# A nanobody against a DUF1059 domain-containing protein

The starting design is a nanobody that sits against a largely helical, acidic face of its target, a DUF1059 domain-containing protein from Haloferacales.

Target sequence: MDRNIVYIGDCLYECGFSVSVGNEDQAVEQLCEHHWDTHRLAIDPLDVSQFLQRRSYHGGRRSTNVSSKGLLS

Starting nanobody: EVQLVESGGGQVETGGSLRLSCQASGSTSSIWFTAWFRQRPGKEREFVATIYFSSGRTTYGSSVKGRFTISRDNAKSTVYLQMNSLKPEDTAVYYCYAMSRYGQSWGQGTQVTVSS

Co-folded model of the target and the binder:
Amino acid sequence: MDRNIVYIGDCLYECGFSVSVGNEDQAVEQLCEHHWDTHRLAIDPLDVSQFLQRRSYHGGRRSTNVSSKGLLS
Amino acid sequence: EVQLVESGGGQVETGGSLRLSCQASGSTSSIWFTAWFRQRPGKEREFVATIYFSSGRTTYGSSVKGRFTISRDNAKSTVYLQMNSLKPEDTAVYYCYAMSRYGQSWGQGTQVTVSS
């Protein structure tokens, strides 16, 4: 089963930087590097991972009203 | 997990050069970036340099830019700090630092002493 999971996170300082990627480690890495680079803040990757939003998409569907994934049988 | 061991510290005259090494062990493929910090007597640790592993990009603290170079040897899991044109104010304990998916790691530090 192909799972399309997008991990979304914003800069803790609300500077406008955001990540939206399909790999959790990549999202955490980009946020950690951004905070180090831009704000001189060393943040704990575990803290960052707790703040990520997880959004599931399945096969090109965009409806917010689609019930559970099993209705498409 | 990641462990870091610094080496290459020692005593050198003003204007001299020294190369520090930071050897990583453990889950070294998980490292995202490595940096050097230093702590002068009676001062807080201060940032020296960063190298980002994916891009190879480097950044430097203003007091060392142009004199220090951070570099990496992927095959040896080692990061270097080449320090040129050394000054007495560069005297400090130098610490290696790494950020990986497992969190932060610090080395034990290596003493650099720059004499006149």

Residues are numbered sequentially along each chain, not by an antibody scheme. Every structure and outcome here is computed, and none is measured in a laboratory.

The binder's Phe33, Phe37, Phe47, Tyr52 and Tyr97 gather around target Trp36, while its Trp32 and Met99 lie against target Pro45. Binder Arg57 and Arg101 form salt bridges with target Asp37 and Asp25, respectively. Each mutant is compared with the working design, the best one so far.

## Trp32His

Trp32His versus the working design: a large predicted advantage to the working design. In CDR1, Trp32 covers target Val28, Glu29, Cys32 and Pro45, whereas the mutant cannot be placed reliably. Histidine is probably too small and polar for this patch.

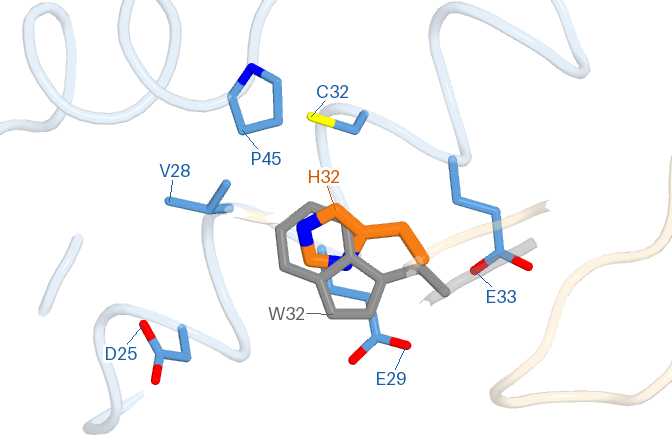
Trp32His near target Val28, Glu29, Cys32 and Pro45, with the old side chain gray, the new one orange and target residues blue. In every panel, a dashed line is a polar contact in that particular model; the description keeps to bonds found in a majority of the models.

## Thr50Val

According to the prediction, Thr50Val likely weakens binding greatly. Thr50 in CDR2 hydrogen-bonds to target Trp36, and with valine no dependable pose emerges. Valine has nearly the same shape but no hydroxyl, which suggests that the hydrogen bond matters.

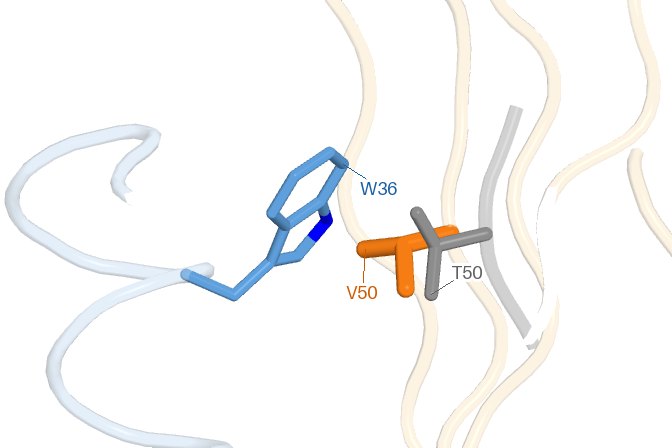
Thr50Val beside target Trp36.

## Gln104Gly

Gln104Gly appears to improve predicted binding and is carried forward. Gln104 in CDR3 only grazes target Ala42, and glycine makes no lasting contact, so the contacts do not explain the gain.

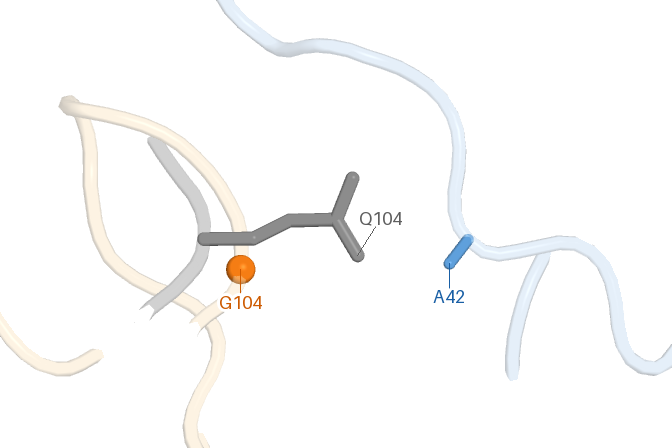
Gln104Gly near target Ala42.

## Ser54Arg

Next to the working design, the Ser54Arg mutant is predicted to bind better, and it takes over. In CDR2, a hydrogen bond to target Glu29 becomes a salt bridge. A long, positively charged side chain plausibly suits this acidic surface.

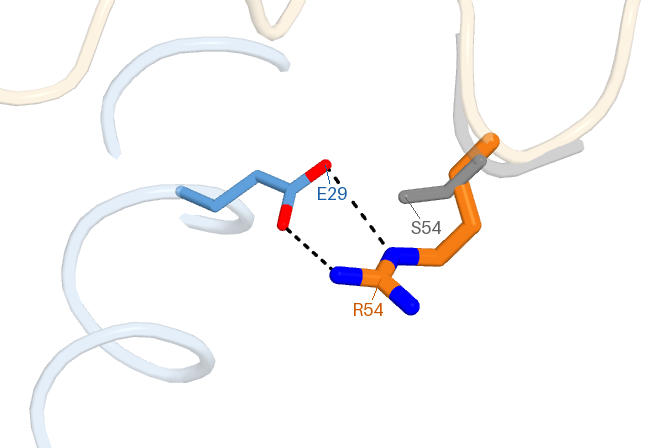
Ser54Arg beside target Glu29.

## Met99Phe

Met99Phe versus the working design: the predicted advantage goes to the working design. In CDR3, phenylalanine keeps methionine's contacts with target Ala42 and Pro45 and adds Cys32. However, binder Ala35 and Thr50 stop packing against target Trp36, so in this setting the rigid ring may disturb the fit nearby.

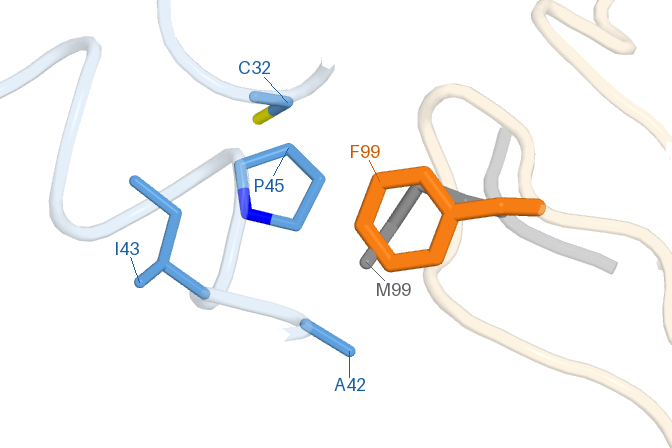
Met99Phe among target Cys32, Ala42, Ile43 and Pro45.

## Tyr52Phe

The calculation says Tyr52Phe likely diminishes binding. This CDR2 ring still lies against target Glu33, Trp36 and Asp37, but the hydrogen bond to Asp37 goes with the hydroxyl. That bond is the likely source of the difference.

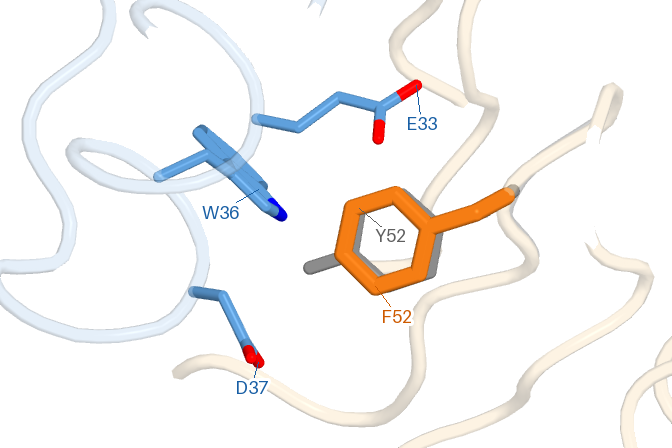
Tyr52Phe against target Glu33, Trp36 and Asp37.

## Arg54Thr

Arg54Thr appears to impair predicted binding severely. Threonine still hydrogen-bonds to target Glu29, but the salt bridge is gone. As with the original serine, a neutral hydroxyl seems a poorer partner than a positive charge.

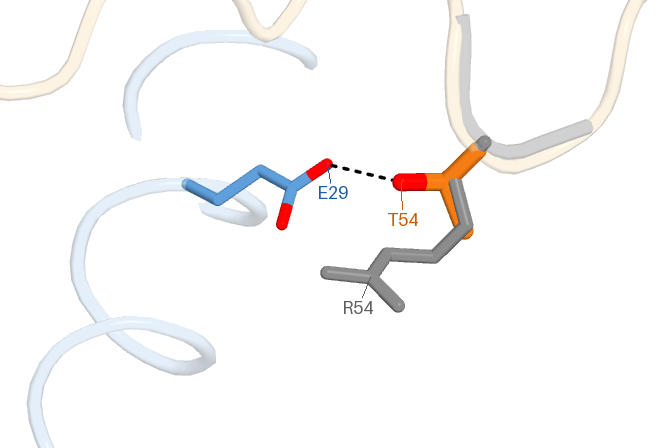
Arg54Thr beside target Glu29.

## Phe33Ile, Thr50Tyr, Arg57Lys and Gly103Trp

Next to the working design, this mutant is predicted to bind far worse, and its placement is uncertain. Beforehand, binder Phe33 and Thr50 both engage target Trp36, Arg57 pairs with target Asp37, and Gly103 brushes target Pro45. Reshaping the pocket around Trp36 could be costly, but no single change can be blamed.

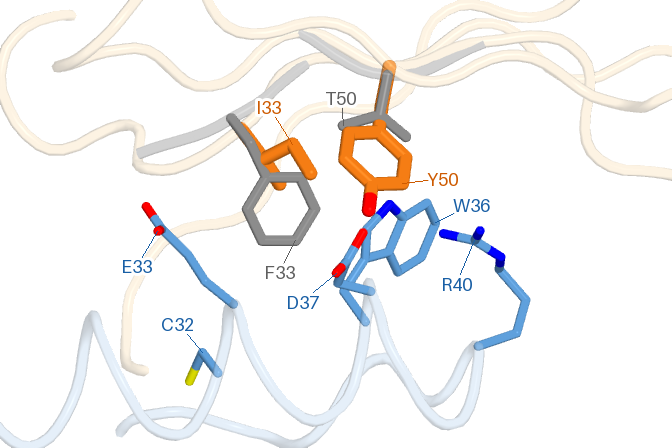
Thr50Tyr and Phe33Ile laid onto the earlier pose, near target Glu33, Trp36 and Asp37.

## Thr59Phe

Thr59Phe versus the working design: the prediction strongly favors the working design. Thr59 in CDR2 only skims target Asp37, yet phenylalanine leaves no credible pose. So light a contact explains little, though a bulky, nonpolar ring may fit badly beside the carboxylate.

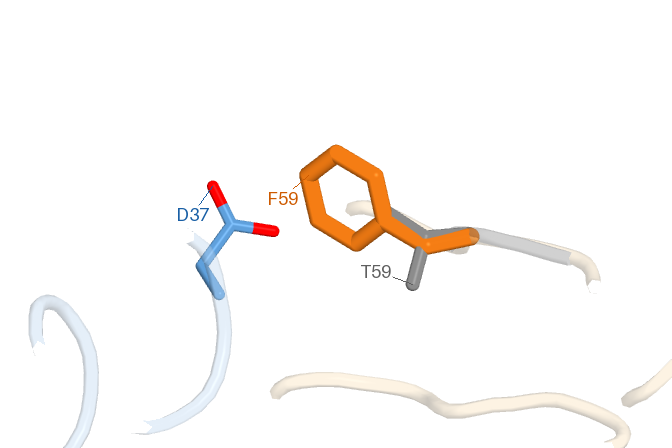
Thr59Phe laid onto the earlier pose, near target Asp37.

## Tyr97Trp

As modelled, Tyr97Trp likely enhances binding, and it joins the working design. The larger CDR3 ring keeps its contact with target Trp36 and also reaches Ala42. Binder Phe33 gains target Cys32, although binder Ala35 loses Trp36. Tryptophan probably fills this nonpolar space more fully.

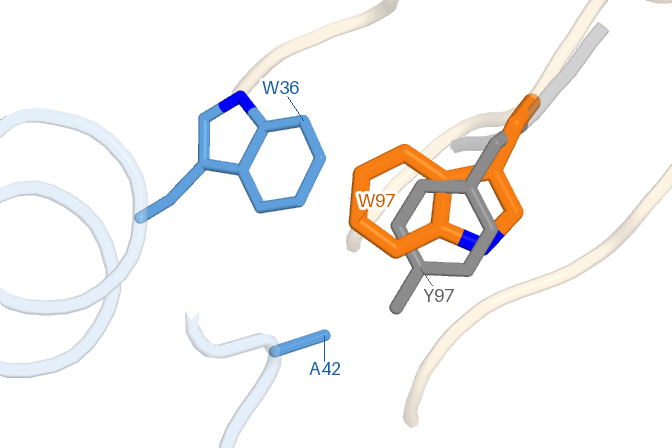
Tyr97Trp against target Trp36 and Ala42.

## Phe33Ala

Phe33Ala appears to impair predicted binding sharply. The binder's CDR1 ring spans target Cys32, Glu33 and Trp36, and without it the complex has no reliable arrangement. A methyl group presumably leaves a hollow at the center of the interface.

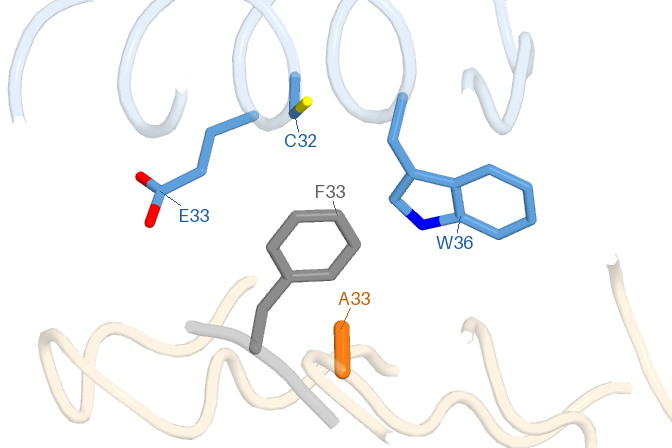
Phe33Ala beside target Cys32, Glu33 and Trp36.

## Tyr52Trp

Next to the working design, the Tyr52Trp mutant is expected to bind much worse. Tyrosine fits against target Glu33, Trp36 and Asp37, while tryptophan yields no trustworthy pose. It lacks the hydroxyl that bonds to Asp37, and its bulk may explain why it fares worse than phenylalanine.

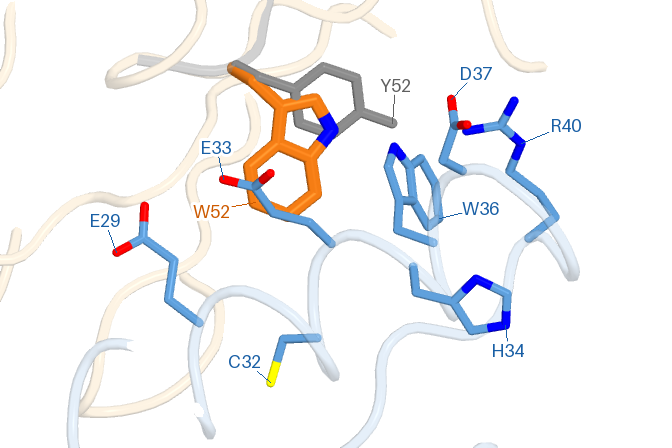
Tyr52Trp laid onto the earlier pose, near target Glu33, Trp36 and Asp37.

## Phe33Leu

Phe33Leu versus the working design: a wide predicted margin for the working design. The nanobody adopts a different pose, with leucine touching target Leu12 and Phe51 in place of Cys32, Glu33 and Trp36. Hydrophobicity alone seems insufficient here, and the original site probably needs the broad, flat ring.

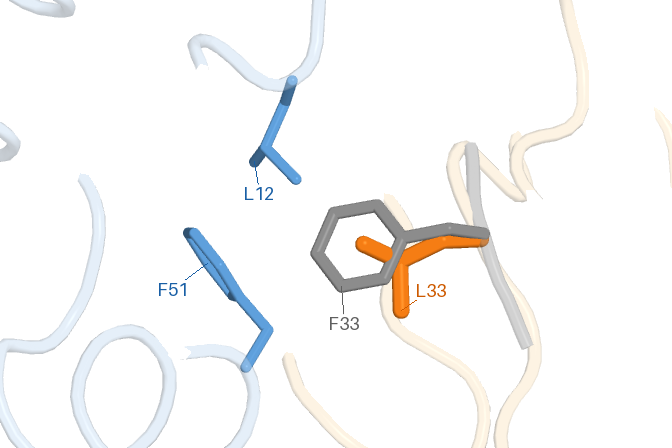
Phe33Leu near target Leu12 and Phe51, with the old binder laid onto the new pose.

## Phe53His, Met99Phe, Ser100Glu and Gly104Gln

By the prediction, these changes together likely enhance binding, and all are carried forward. Binder position 53 has no lasting target contact before or after, position 100 still grazes target Pro45, and Gln104 again brushes target Ala42. Binder Phe99 adds target Cys32 as binder Phe33 loses it.

These contacts do not account for the gain. Met99Phe was unfavorable alone and Gly104Gln undoes an earlier improvement, so either context alters their effects or the other changes outweigh them.

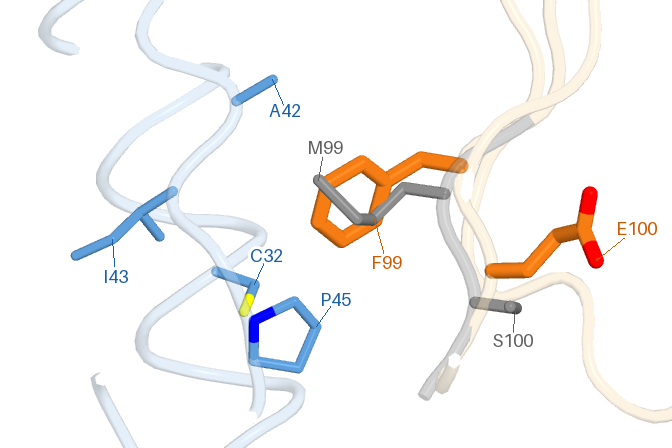
Met99Phe and Ser100Glu near target Cys32, Ala42, Ile43 and Pro45.

## Trp32Phe, Arg57Lys and Phe99Met

This combination appears to improve predicted binding and becomes the working design. Binder Phe32 keeps target Val28, Glu29 and Cys32 but lets go of Pro45, and Lys57 preserves the salt bridge to target Asp37. Met99 holds target Ala42 and Pro45 and gives up Cys32, which binder Phe33 regains.

Binder Arg101 also gains a salt bridge to target Glu24 and contact with Val28. The smaller ring at position 32 may make room for it, but the credit belongs to the group.

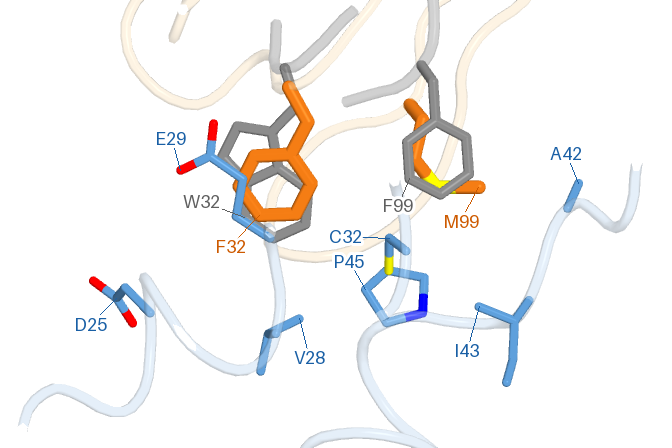
Trp32Phe and Phe99Met near target Val28, Glu29, Cys32, Ala42 and Pro45.

## Phe32Tyr, Tyr52Arg, Arg54Ser and Thr59Asp

Next to the working design, this mutant is predicted to bind far worse. There are new salt bridges, from binder Arg52 to target Glu33 and Asp37 and from binder Asp59 to target Arg40. However, position 52 loses target Trp36 and its hydrogen bonds to the side chain and backbone of Asp37, and Ser54 gives up the bridge to target Glu29.

Binder Tyr32, Arg101 and Tyr102 also lose packing against target Val28, Asp25 and Leu46, respectively. The added charge pairs apparently cannot repay these combined losses.

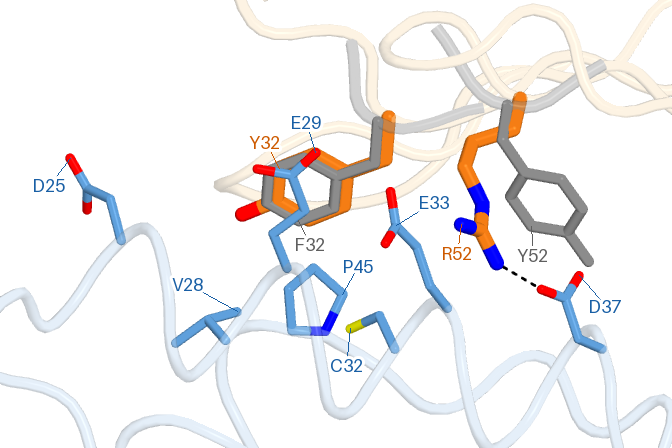
Phe32Tyr and Tyr52Arg near target Val28, Glu29, Cys32, Glu33 and Asp37.

## Phe32Arg, Tyr52His, Lys57Asn and Gly103Gln

This mutant versus the working design: a large predicted advantage to the working design. No convincing pose remains. The changes replace the rings facing target Val28 and Trp36, remove the charge paired with target Asp37, and add a side chain near target Pro45. Their separate costs are unknown.

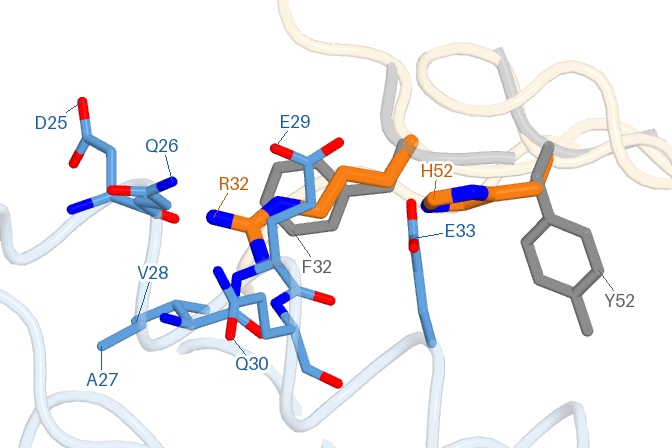
Phe32Arg and Tyr52His laid onto the earlier pose, near target Val28, Glu29 and Glu33.

## Tyr52Leu, Met99Pro and Gln104Arg

As computed, these changes likely diminish binding greatly, and the nanobody's position is unresolved. Leucine cannot supply tyrosine's hydrogen bonds to target Asp37, proline may distort CDR3 beside target Ala42 and Pro45, and arginine replaces a marginal contact with Ala42. Any of them could contribute.

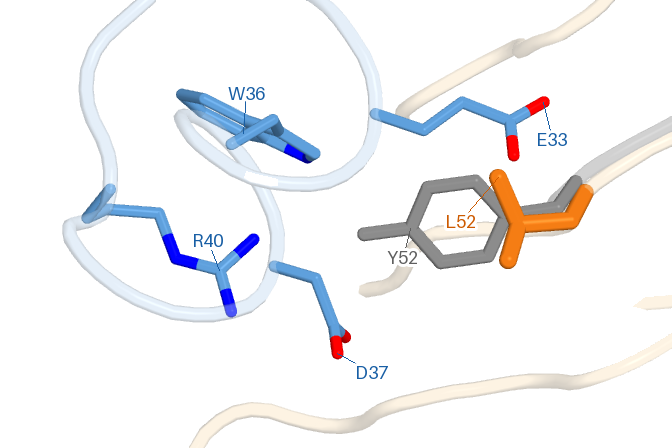
Tyr52Leu laid onto the earlier pose, near target Glu33, Trp36, Asp37 and Arg40.

## The resulting design

The best design overall is the one produced by Trp32Phe, Arg57Lys and Phe99Met. It is predicted to bind far better than the start, with a confidently modelled interface. Its net changes are Trp32Phe, Phe53His, Ser54Arg, Arg57Lys, Tyr97Trp and Ser100Glu.

Final nanobody: EVQLVESGGGQVETGGSLRLSCQASGSTSSIFFTAWFRQRPGKEREFVATIYHRSGKTTYGSSVKGRFTISRDNAKSTVYLQMNSLKPEDTAVYYCWAMERYGQSWGQGTQVTVSS

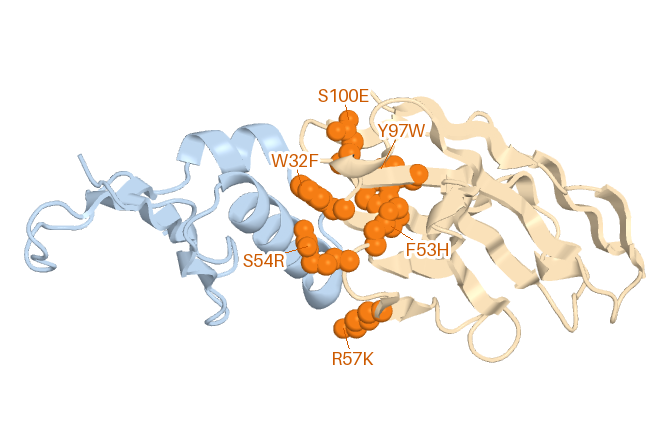
The whole final complex, with the target pale blue, the binder pale orange and side chains that differ from the start as orange spheres.

## What this target wants from a binder

The predictions favor an aromatic pocket around target Trp36, built from binder Phe33, Phe37, Phe47, Tyr52 and Trp97. Hydroxyls matter too: binder Thr50 bonds to target Trp36, and binder Tyr52 to target Asp37. Beside the pocket, the favored design has a nonpolar ring at position 32 over target Val28 and Cys32, and methionine at 99 against target Ala42 and Pro45, though phenylalanine there also appears in an improved combination.

Around this core, the predictions favor positive charge: binder Arg54 for target Glu29, lysine or arginine at 57 for target Asp37, and binder Arg101 for target Glu24 and Asp25.

They argue against histidine at binder position 32, smaller aliphatic residues at 33, loss of the hydroxyl at 50 or 52, threonine at 54 and phenylalanine at 59. Extra salt bridges are not expected to guarantee a gain when established packing and hydrogen bonds are lost along the way.